The target is a TerB family tellurite resistance protein from Cyanophyceae.

Target sequence: MDIQRPNAQPLSPDDELQLSKLKATIERAIADGRITSQELQSIKAVMWADGKVMPQELDLIRTLIHEKIAKDELIYEWY

Starting antibody Fv, numbered sequentially along each chain: VH: EVQLQESGAELMKPGASVKISCKATGYSITISYTEWIKQRPGHSLEWIGEIYVFLDVSYYNEKVKGKVTFTADASSNTAYMQLSSLTSEDSAVYYCARYLNKGEYWGQGTTLTVSS VL: DIELTQSPATLSVTPGDSVSLSCRASQSVSNYLHWYQQKSHESPRLLIKYAKQSLSGIPSRFSGSGSGTDFTLSINSVETEDFGVYFCQQSYNGQTTFGGGTKLDIK

Backbone model:
């Protein structure tokens, strides 16, 4: 199931790499249908690694985490 | 049931600051985001920005940088928007909103009137 | 900023008429275009997401079409409850914007 939200603005190579790293981190965290507070902290650390947050990164959080939790497709284990 | 309850109407003088609250029930603000929208009388909707509480991220409309600050209190499940250096241009209804499941939920709106 | 231009500004119709409301983007927004309804003294309500997808509970007389820069909200057989203002919104980039609105009035 492809839940990506394409962004039409071209990204720099560094920004594409950052977005790819974030996506991979999220996908690993949610692979078993669960996400923990420790995994959310790791995702936060990846997002902030370069001191800024891109709109495309927020789109990944919305579609891969928040929408899925709201639909009961992903279970959070918040401490 | 999901509900967003905003604070009451505000009457302010130019130059002051105001803090509008948005209390959520039926979900946790820490696992979601909260958007803020402005509507001046007779005008369209203007997106102000959004806050992601667990990420410690606020993302603002470029036109409101320096005017608006988002905060939140996880223990009261309440998001806040502070407006500084108020002018008559800030007189509007302010909404908080959140997309959840197959729908979008909006607060009832907070009317801010800035007059000398 | 991506500007959204809605036309007409006001549309006066009789219940039972069918209407089309236009939204034009200053650059492509792909299908990241959404339609809202706002009745007097109410918060906005999301009708159509991603150009064509109706939300649950929205009457079937509302439909969306378009892609890229040109989008249309169609209302078949307008009912009295449909009068109000309709806004389009783009979510294509991180600086989300709304159109100026089309007021749907009773003739």
């Amino acid at each position: 199931m492809d839940i990506q939200r394409p962004n039409a603005q071209p990204l720099s190579p560094d920004d594409e790499l950052q977005l790819s790293k974030l996506k991979a981190t999220i996908e690993r965290a949610i692979a078993d249908g669960r996400i923990t507070s420790q995994e959310l902290q790791s995702i936060k650390a990846v997002m902030w690694a370069d001191g800024k947050v891109m709109p495309q990164e927020l789109d990944l959080i919305r579609t891969l985490i928040h929408e899925k939790i709201a639909k009961d497709e992903l279970i959070y284990e918040w401490y | 049931e999901v509900q967003l309850q905003e604070s009451g109407a505000e009457l302010m003088k130019p130059g002051a600051s105001v803090k509008i609250s948005c209390k959520a029930t039926g979900y946790s603000i820490t696992i979601s985001y909260t958007e803020w929208i402005k509507q001046r009388p007779g005008h369209s909707l203007e997106w102000i920005g959004e806050i992601y509480v667990f990420l410690d991220v606020s993302y603002y409309n470029e036109k409101v940088k320096g005017k608006v600050t988002f905060t939140a209190d996880a223990s009261s499940n309440t998001a806040y928007m502070q407006l500084s250096s108020l002018t008559s241009e800030d007189s509007a209804v302010y909404y908080c909103a959140r997309y959840l499941n197959k729908g979008e939920y909006w607060g009832q709106g907070t009317t801010l009137t800035v007059s000398s | 900023d991506i500007e959204l231009t809605q036309s007409p500004a006001t549309l006066s119709v009789t219940p039972g008429d069918s209407v089309s409301l236009s939204c034009r983007a200053s650059q492509s927004v792909s299908n990241y275009l959404h339609w809202y309804q706002q009745k007097s003294h109410e918060s906005p309500r999301l009708l159509i997401k991603y150009a064509k997808q109706s939300l649950s509970g929205i009457p079937s007389r509302f439909s969306g079409s378009g892609s890229g820069t040109d989008f249309t909200l169609s209302i078949n057989s307008v009912e009295t409850e449909d009068f109000g203002v309709y806004f389009c919104q783009q979510s294509y980039n991180g600086q989300t914007t709304f159109g100026g609105g089309t007021k749907l009035d009773i003739k």

All structures and binding effects here are model predictions, and experiments might show otherwise.

## Mutant 1

When heavy-chain Tyr52Gly is modeled, the complex is greatly destabilized relative to the starting design, which serves as the template. Tyr52 lies against target Leu58, Ile61 and His66 and hydrogen-bonds to target Arg62. Glycine has no side chain to supply either kind of interaction, which probably explains why no reliable binding mode emerges.

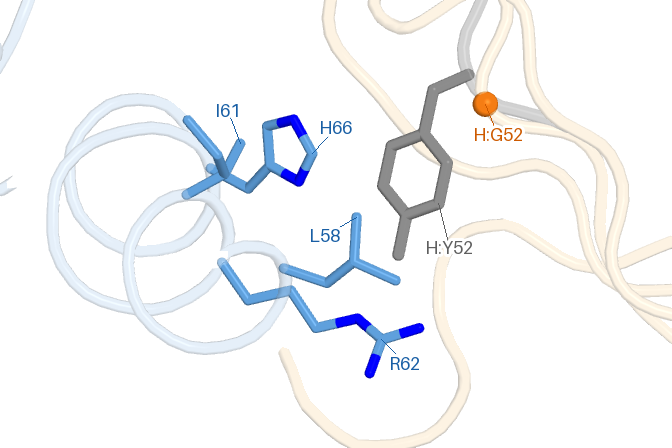
Heavy-chain Tyr52Gly with target Leu58, Ile61, Arg62 and His66, with the old side chain in gray, the new residue in orange and target residues in blue. Here and below, any dashes link polar atoms that lie close in one sampled model; a bond that most other predictions lack is treated as absent in the text.

## Mutant 2

The mutant combining heavy-chain Tyr52Leu and Tyr99Met is predicted to bind the target far worse. It cannot be placed with confidence. Tyr99 has no consistent target contact in the template, so suspicion falls on position 52, where leucine keeps hydrophobic character but lacks the ring and hydroxyl. An effect of Tyr99Met is not excluded.

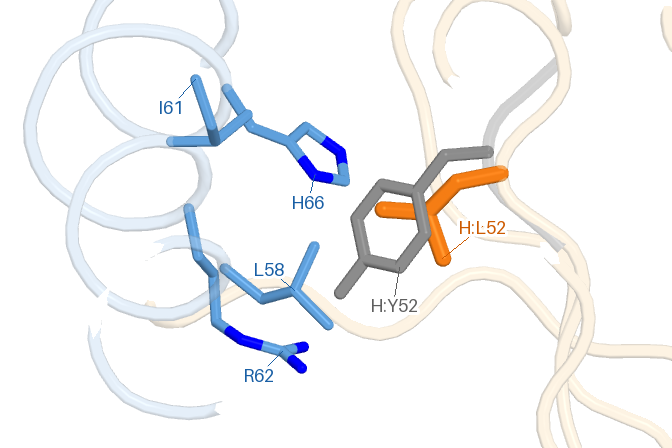
Heavy-chain Tyr52Leu with target Leu58, Ile61, Arg62 and His66.

## Mutant 3

With heavy-chain Tyr33Asp and Tyr59Met in place, predicted binding falls. In the template, Tyr33 rests against target Arg62, and Tyr59 covers target Pro55 and Leu58. Aspartate could in principle pair with the arginine, but the mutant has no dependable bound structure to support this. Losing either aromatic surface may account for the decline.

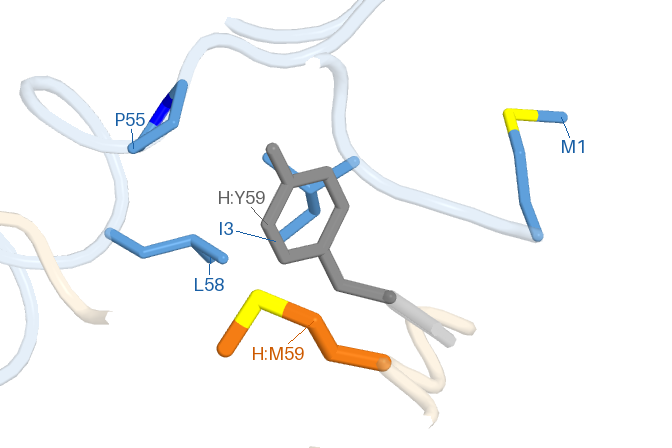
Heavy-chain Tyr59Met with target Met1, Ile3, Pro55 and Leu58.

## Mutant 4

For this binder, heavy-chain Tyr33Ser with Tyr52Gln is predicted to hinder binding. Both tyrosines engage target Arg62, one by packing and the other by a hydrogen bond. Serine and glutamine can still form hydrogen bonds, yet the binding mode becomes uncertain, suggesting that polar groups alone do not replace the rings.

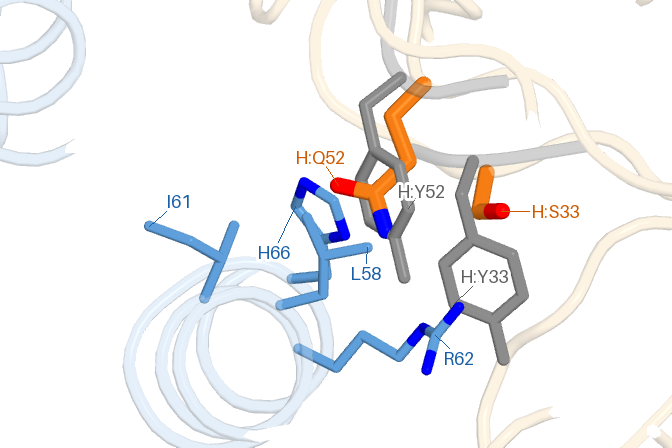
Heavy-chain Tyr52Gln and Tyr33Ser with target Leu58, Ile61, Arg62 and His66.

## Mutant 5

With heavy-chain Ser32His and Leu100Ile, the binder is expected to bind less avidly. In the template, Ser32 only grazes target His66, and Leu100 only grazes target Ala70. The larger histidine or the β-branched isoleucine might disturb its loop, but the mutant has no well-defined placement and these marginal contacts do not explain the loss.

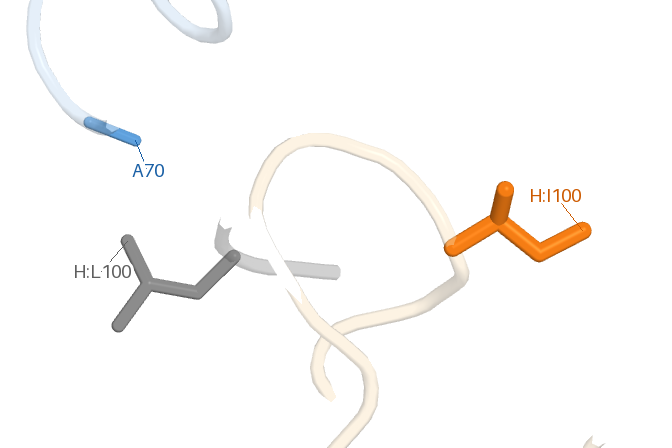
Heavy-chain Leu100Ile, superimposed on the template's pose, with target Ala70.

## Mutant 6

Against this target, the mutant with heavy-chain Ser28Ile and Phe54Leu is a better predicted binder than the template. Ser28 has no lasting contact, whereas Ile28 packs against target Trp78, which heavy-chain Ile31 now also reaches. Leu54 keeps the contact of Phe54 with target Leu40 and exchanges target Ile61 and His66 for Tyr76.

Aliphatic packing around target Tyr76 and Trp78 plausibly supplies the gain, although neither mutation is tested alone. Both are carried into the new template.

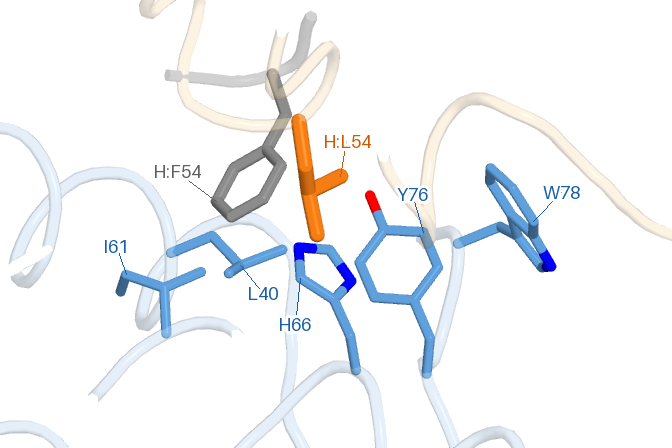
Heavy-chain Phe54Leu with target Leu40, Ile61, His66, Tyr76 and Trp78.

## Mutant 7

When heavy-chain Ile31Leu and light-chain Tyr92Phe are modeled, the stability of the complex is essentially unaffected. Leu31 keeps the backbone hydrogen bond to target His66 and the packing against Ile69 and Tyr76, but heavy-chain positions 28 and 31 both lose target Trp78. Phe92 retains target Ala8 while giving up Pro6 and Asn7, including a hydrogen bond to the Asn7 backbone.

New packing and a hydrogen bond between heavy-chain Glu35 and target Met1 may offset these losses. The template is unchanged.

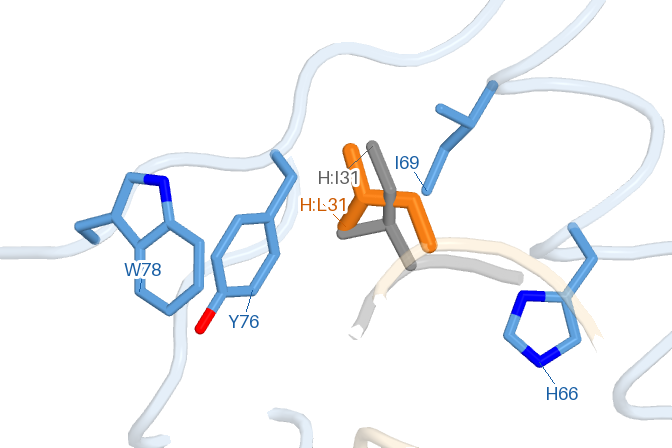
Heavy-chain Ile31Leu with target His66, Ile69, Tyr76 and Trp78.

## Mutant 8

The heavy-chain Tyr59Asp mutant is predicted to bind far worse, and no convincing bound arrangement is found. The ring that covers target Pro55 and Leu58 gives way to a short, charged side chain. This nonpolar patch probably offers a carboxylate nothing to repay the cost of shedding water.

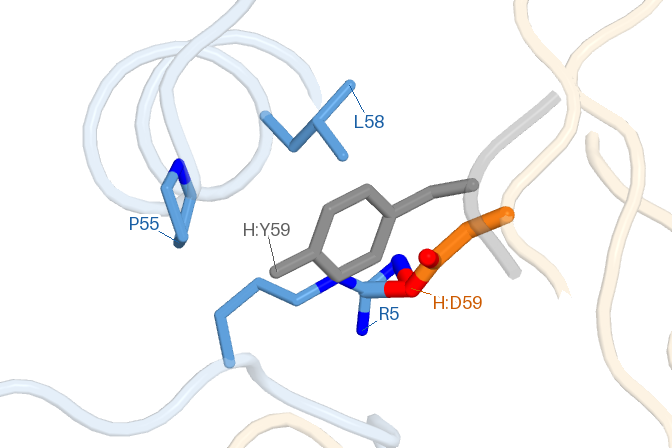
Heavy-chain Tyr59Asp with target Arg5, Pro55 and Leu58.

## Mutant 9

With heavy-chain Leu100Asn and light-chain Tyr92His in place, computed binding falls. In the current template Leu100 packs against target His66 and Ala70, whereas Asn100 merely brushes Glu67. His92 only skims target Gln4, Pro6 and Asn7, without the tyrosine's packing or hydrogen bond. Heavy-chain Ile28 and Ile31 also lose target Trp78.

Heavy-chain Glu35 reaches target Met1 and light-chain Tyr50 hydrogen-bonds to target Asp2, but these gains apparently cannot replace the lost packing.

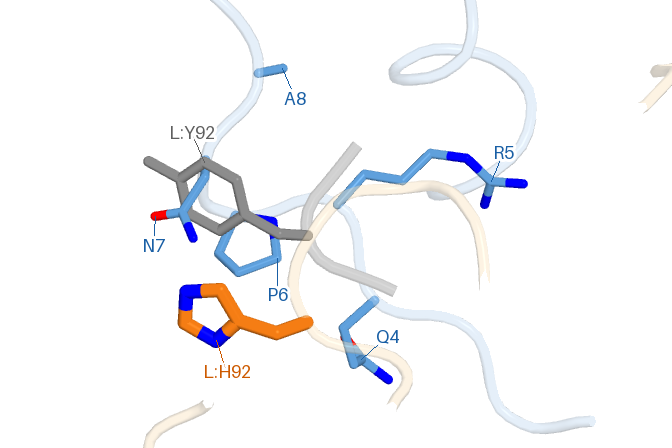
Light-chain Tyr92His with target Gln4, Arg5, Pro6, Asn7 and Ala8.

## Mutant 10

For this binder, heavy-chain Ile31Leu and Asn101Ser together with light-chain Asn93Ser are predicted to help binding. Leu31 packs against target Ile69, Tyr76 and Trp78, although its backbone hydrogen bond to His66 is absent. Ser101 keeps a backbone hydrogen bond to target Glu67 and adds a side-chain bond to it, while packing against Lys71 is lost. Ser93 makes new, glancing contact with target Asn7 and Gln9, and heavy-chain Leu100 loses target Ala70.

A serine hydroxyl suits a carboxylate partner, making Ser101 a plausible contributor, but its effect is not isolated. All three mutations enter the template.

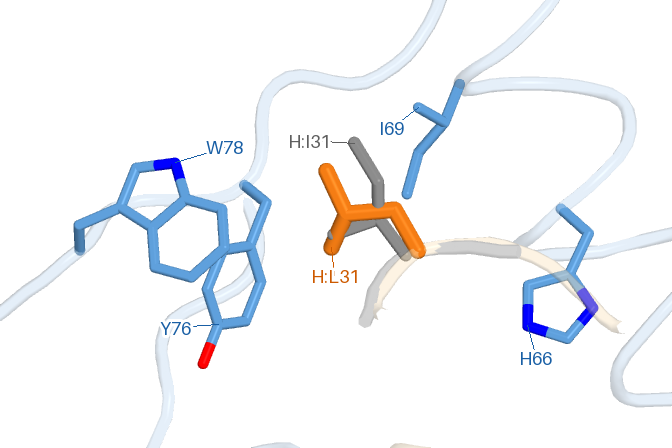
Heavy-chain Ile31Leu with target His66, Ile69, Tyr76 and Trp78.

## Mutant 11

With light-chain Tyr92Phe and Thr96Lys, the binder is expected to hold the target less tightly. Phe92 still packs against target Ala8 but loses the main-chain hydrogen bond with it and the contact with Gln9. Thr96 scarcely reaches target Arg5, whereas Lys96 lies against both Met1 and Arg5. This brings positive charges together, and their repulsion may add to the losses at position 92.

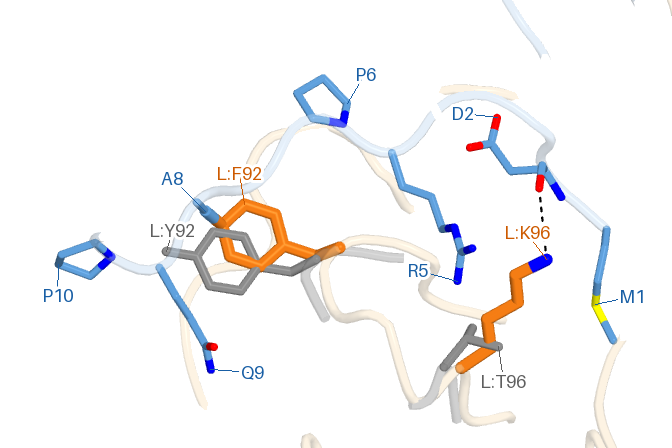
Light-chain Tyr92Phe and Thr96Lys with target residues including Met1, Arg5, Ala8 and Gln9.

## Mutant 12

Against this target, the mutant with heavy-chain Tyr99Lys and Leu100Arg is a far worse predicted binder than the template. Tyr99 has no stable contact, while Leu100 sits against target His66 and Glu67. Despite that nearby acidic residue, the mutant finds no reliable orientation. Adjacent long, cationic side chains may disrupt the leucine's packing site or the shape of CDR-H3.

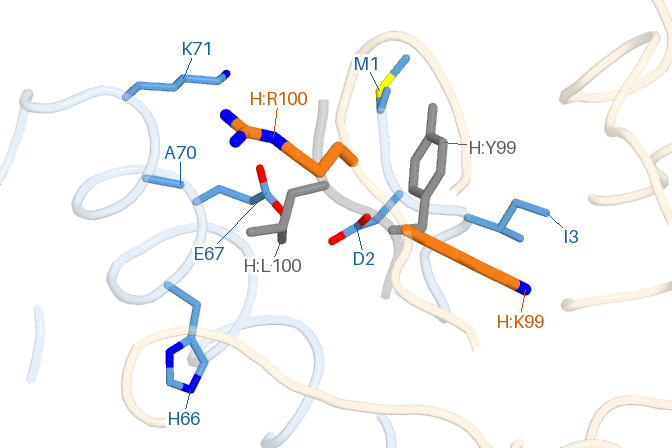
Heavy-chain Leu100Arg and Tyr99Lys with target residues including Asp2, His66, Glu67 and Lys71.

## Mutant 13

When light-chain Ser30Gly, Tyr92Phe and Thr96Lys are modeled, the complex is destabilized. Position 30 has no persistent target contact before or after. Phe92 again loses the main-chain bond with target Ala8 and the packing against Gln9, and light-chain Tyr32 loses target Pro6.

Here Lys96 does not steadily engage the target, so repulsion from Arg5 is unlikely to explain both this result and mutant 11. The shared feature is poorer contact with target Ala8 and Gln9.

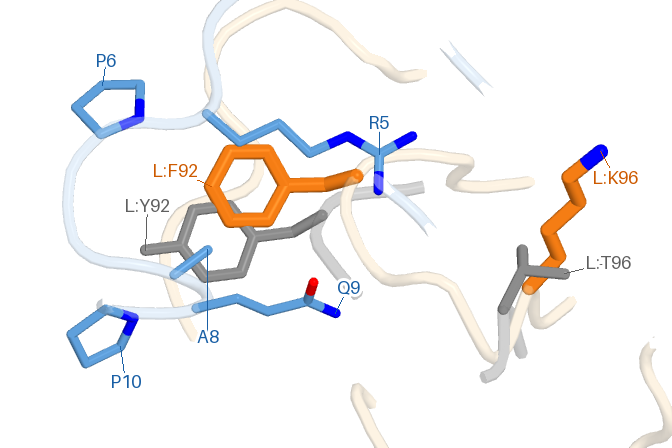
Light-chain Tyr92Phe and Thr96Lys with target Arg5, Pro6, Ala8, Gln9 and Pro10.

## Mutant 14

The heavy-chain Val57Met mutant is predicted to bind worse. Val57 fits against target Trp48, Val53 and Leu58, and methionine exchanges the Leu58 contact for Met47. Elsewhere, heavy-chain Glu35 reaches target Met1, the heavy-chain Leu55 backbone hydrogen-bonds to target Lys44, and heavy-chain Leu100 loses target His66. These mixed changes give no clear cause, though compact valine may suit the site better than a long, flexible side chain.

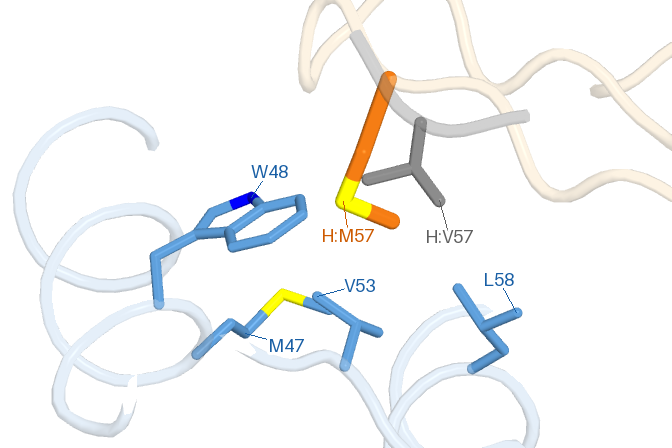
Heavy-chain Val57Met with target Met47, Trp48, Val53 and Leu58.

## Mutant 15

With light-chain Ser30Gly in place, predicted binding rises. Neither residue makes steady contact with the target, so the effect is presumably indirect, perhaps through greater backbone freedom in CDR-L1. Light-chain His34 now packs against target Ile3, heavy-chain Tyr99 meets target Asp2, and the heavy-chain Leu55 backbone hydrogen-bonds to target Lys44.

The mutation joins the template. Its benefit in isolation points to Tyr92Phe, Thr96Lys or both as the liability in mutant 13.

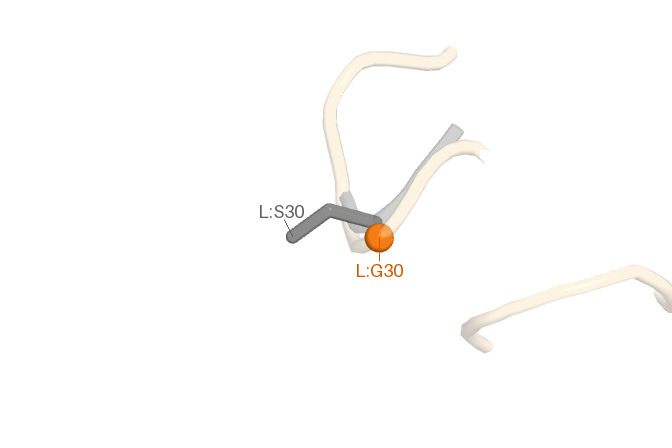
Light-chain Ser30Gly, with no target residue near enough to be drawn.

## Mutant 16

For this binder, light-chain Gly94Phe is predicted to hinder binding. Gly94 is only in marginal contact with target Arg5 and Pro55. Phe94 packs against both and against Leu58, and its backbone hydrogen-bonds to Arg5. Heavy-chain Lys102 also gains a salt bridge with target Asp72.

The added contacts do not explain the decline. The ring might strain CDR-L3 or crowd the patch that heavy-chain Tyr59 already covers.

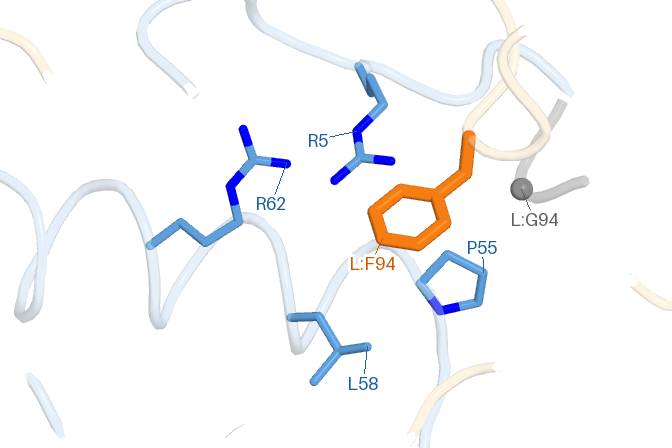
Light-chain Gly94Phe with target Arg5, Pro55, Leu58 and Arg62.

## Mutant 17

With heavy-chain Val53Pro and light-chain Asn31Ser, the binder is expected to bind more avidly. Neither position consistently touches the target before or after mutation. Light-chain Ser91 gains packing against target Arg5, while heavy-chain Tyr99 loses target Asp2 and light-chain His34 loses target Ile3.

These shifts do not readily account for the gain. Proline may stiffen CDR-H2 between the contact residues Tyr52 and Leu54, but its effect cannot be separated from that of Asn31Ser. Both mutations are kept.

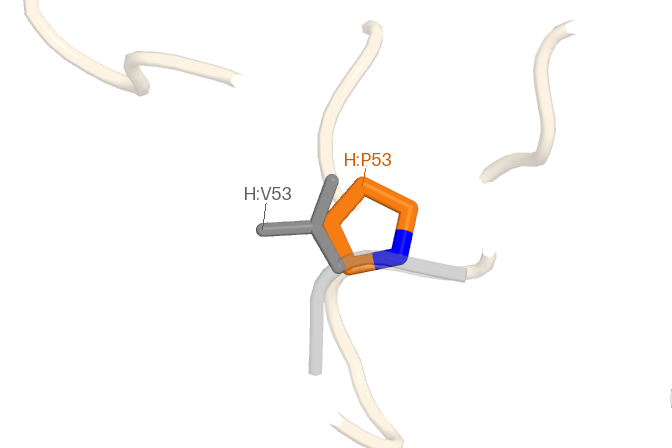
Heavy-chain Val53Pro, with no target residue near enough to be drawn.

## Final design and target preferences

Mutant 17 is the best design overall and is predicted to bind far better than the starting Fv, with a confidently modeled interface. It carries heavy-chain Ser28Ile, Ile31Leu, Val53Pro, Phe54Leu and Asn101Ser, and light-chain Ser30Gly, Asn31Ser and Asn93Ser.

Final sequence: VH: EVQLQESGAELMKPGASVKISCKATGYIITLSYTEWIKQRPGHSLEWIGEIYPLLDVSYYNEKVKGKVTFTADASSNTAYMQLSSLTSEDSAVYYCARYLSKGEYWGQGTTLTVSS VL: DIELTQSPATLSVTPGDSVSLSCRASQSVGSYLHWYQQKSHESPRLLIKYAKQSLSGIPSRFSGSGSGTDFTLSINSVETEDFGVYFCQQSYSGQTTFGGGTKLDIK

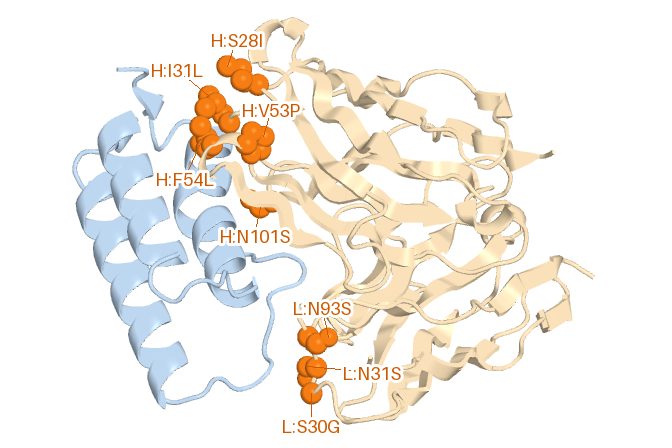
The final complex, with the target in pale blue, the binder in pale orange and side chains that differ from the start as orange spheres.

The predictions favor an aromatic heavy-chain core against the target's helices. Tyr52 contacts target Leu58, Arg62 and His66, and Tyr59 covers target Pro55 and Leu58. Single mutations support the importance of both. Target Arg62 is further held by packing from heavy-chain Tyr33 and a salt bridge from heavy-chain Glu50.

Around this core, the models favor aliphatic heavy-chain residues: Leu31 against target Tyr76 and Trp78, Leu54 against target Leu40 and Tyr76, Leu55 against target Met47 and Ile61, compact Val57 against target Trp48, and Leu100 against target His66 and Glu67. A small hydrogen-bond donor at heavy-chain position 101 appears to suit target Glu67.

The target's N-terminal loop is held mainly by the light chain, through Tyr32, Tyr50, Ser91, Tyr92 and Gly94, while heavy-chain Glu35 pairs with target Arg5. The favored designs keep tyrosine at light-chain position 92 and glycine at 94. Residues outside direct contact also matter, as with light-chain Gly30 and possibly heavy-chain Pro53.

The predictions disfavor removing the core tyrosines, placing charge against target Pro55 and Leu58, and enlarging heavy-chain Val57 or light-chain Gly94, even when new contacts result. On the evidence of combined mutations only, they also disfavor polar or cationic replacements for heavy-chain Leu100 and lysine at heavy-chain position 99 or light-chain position 96.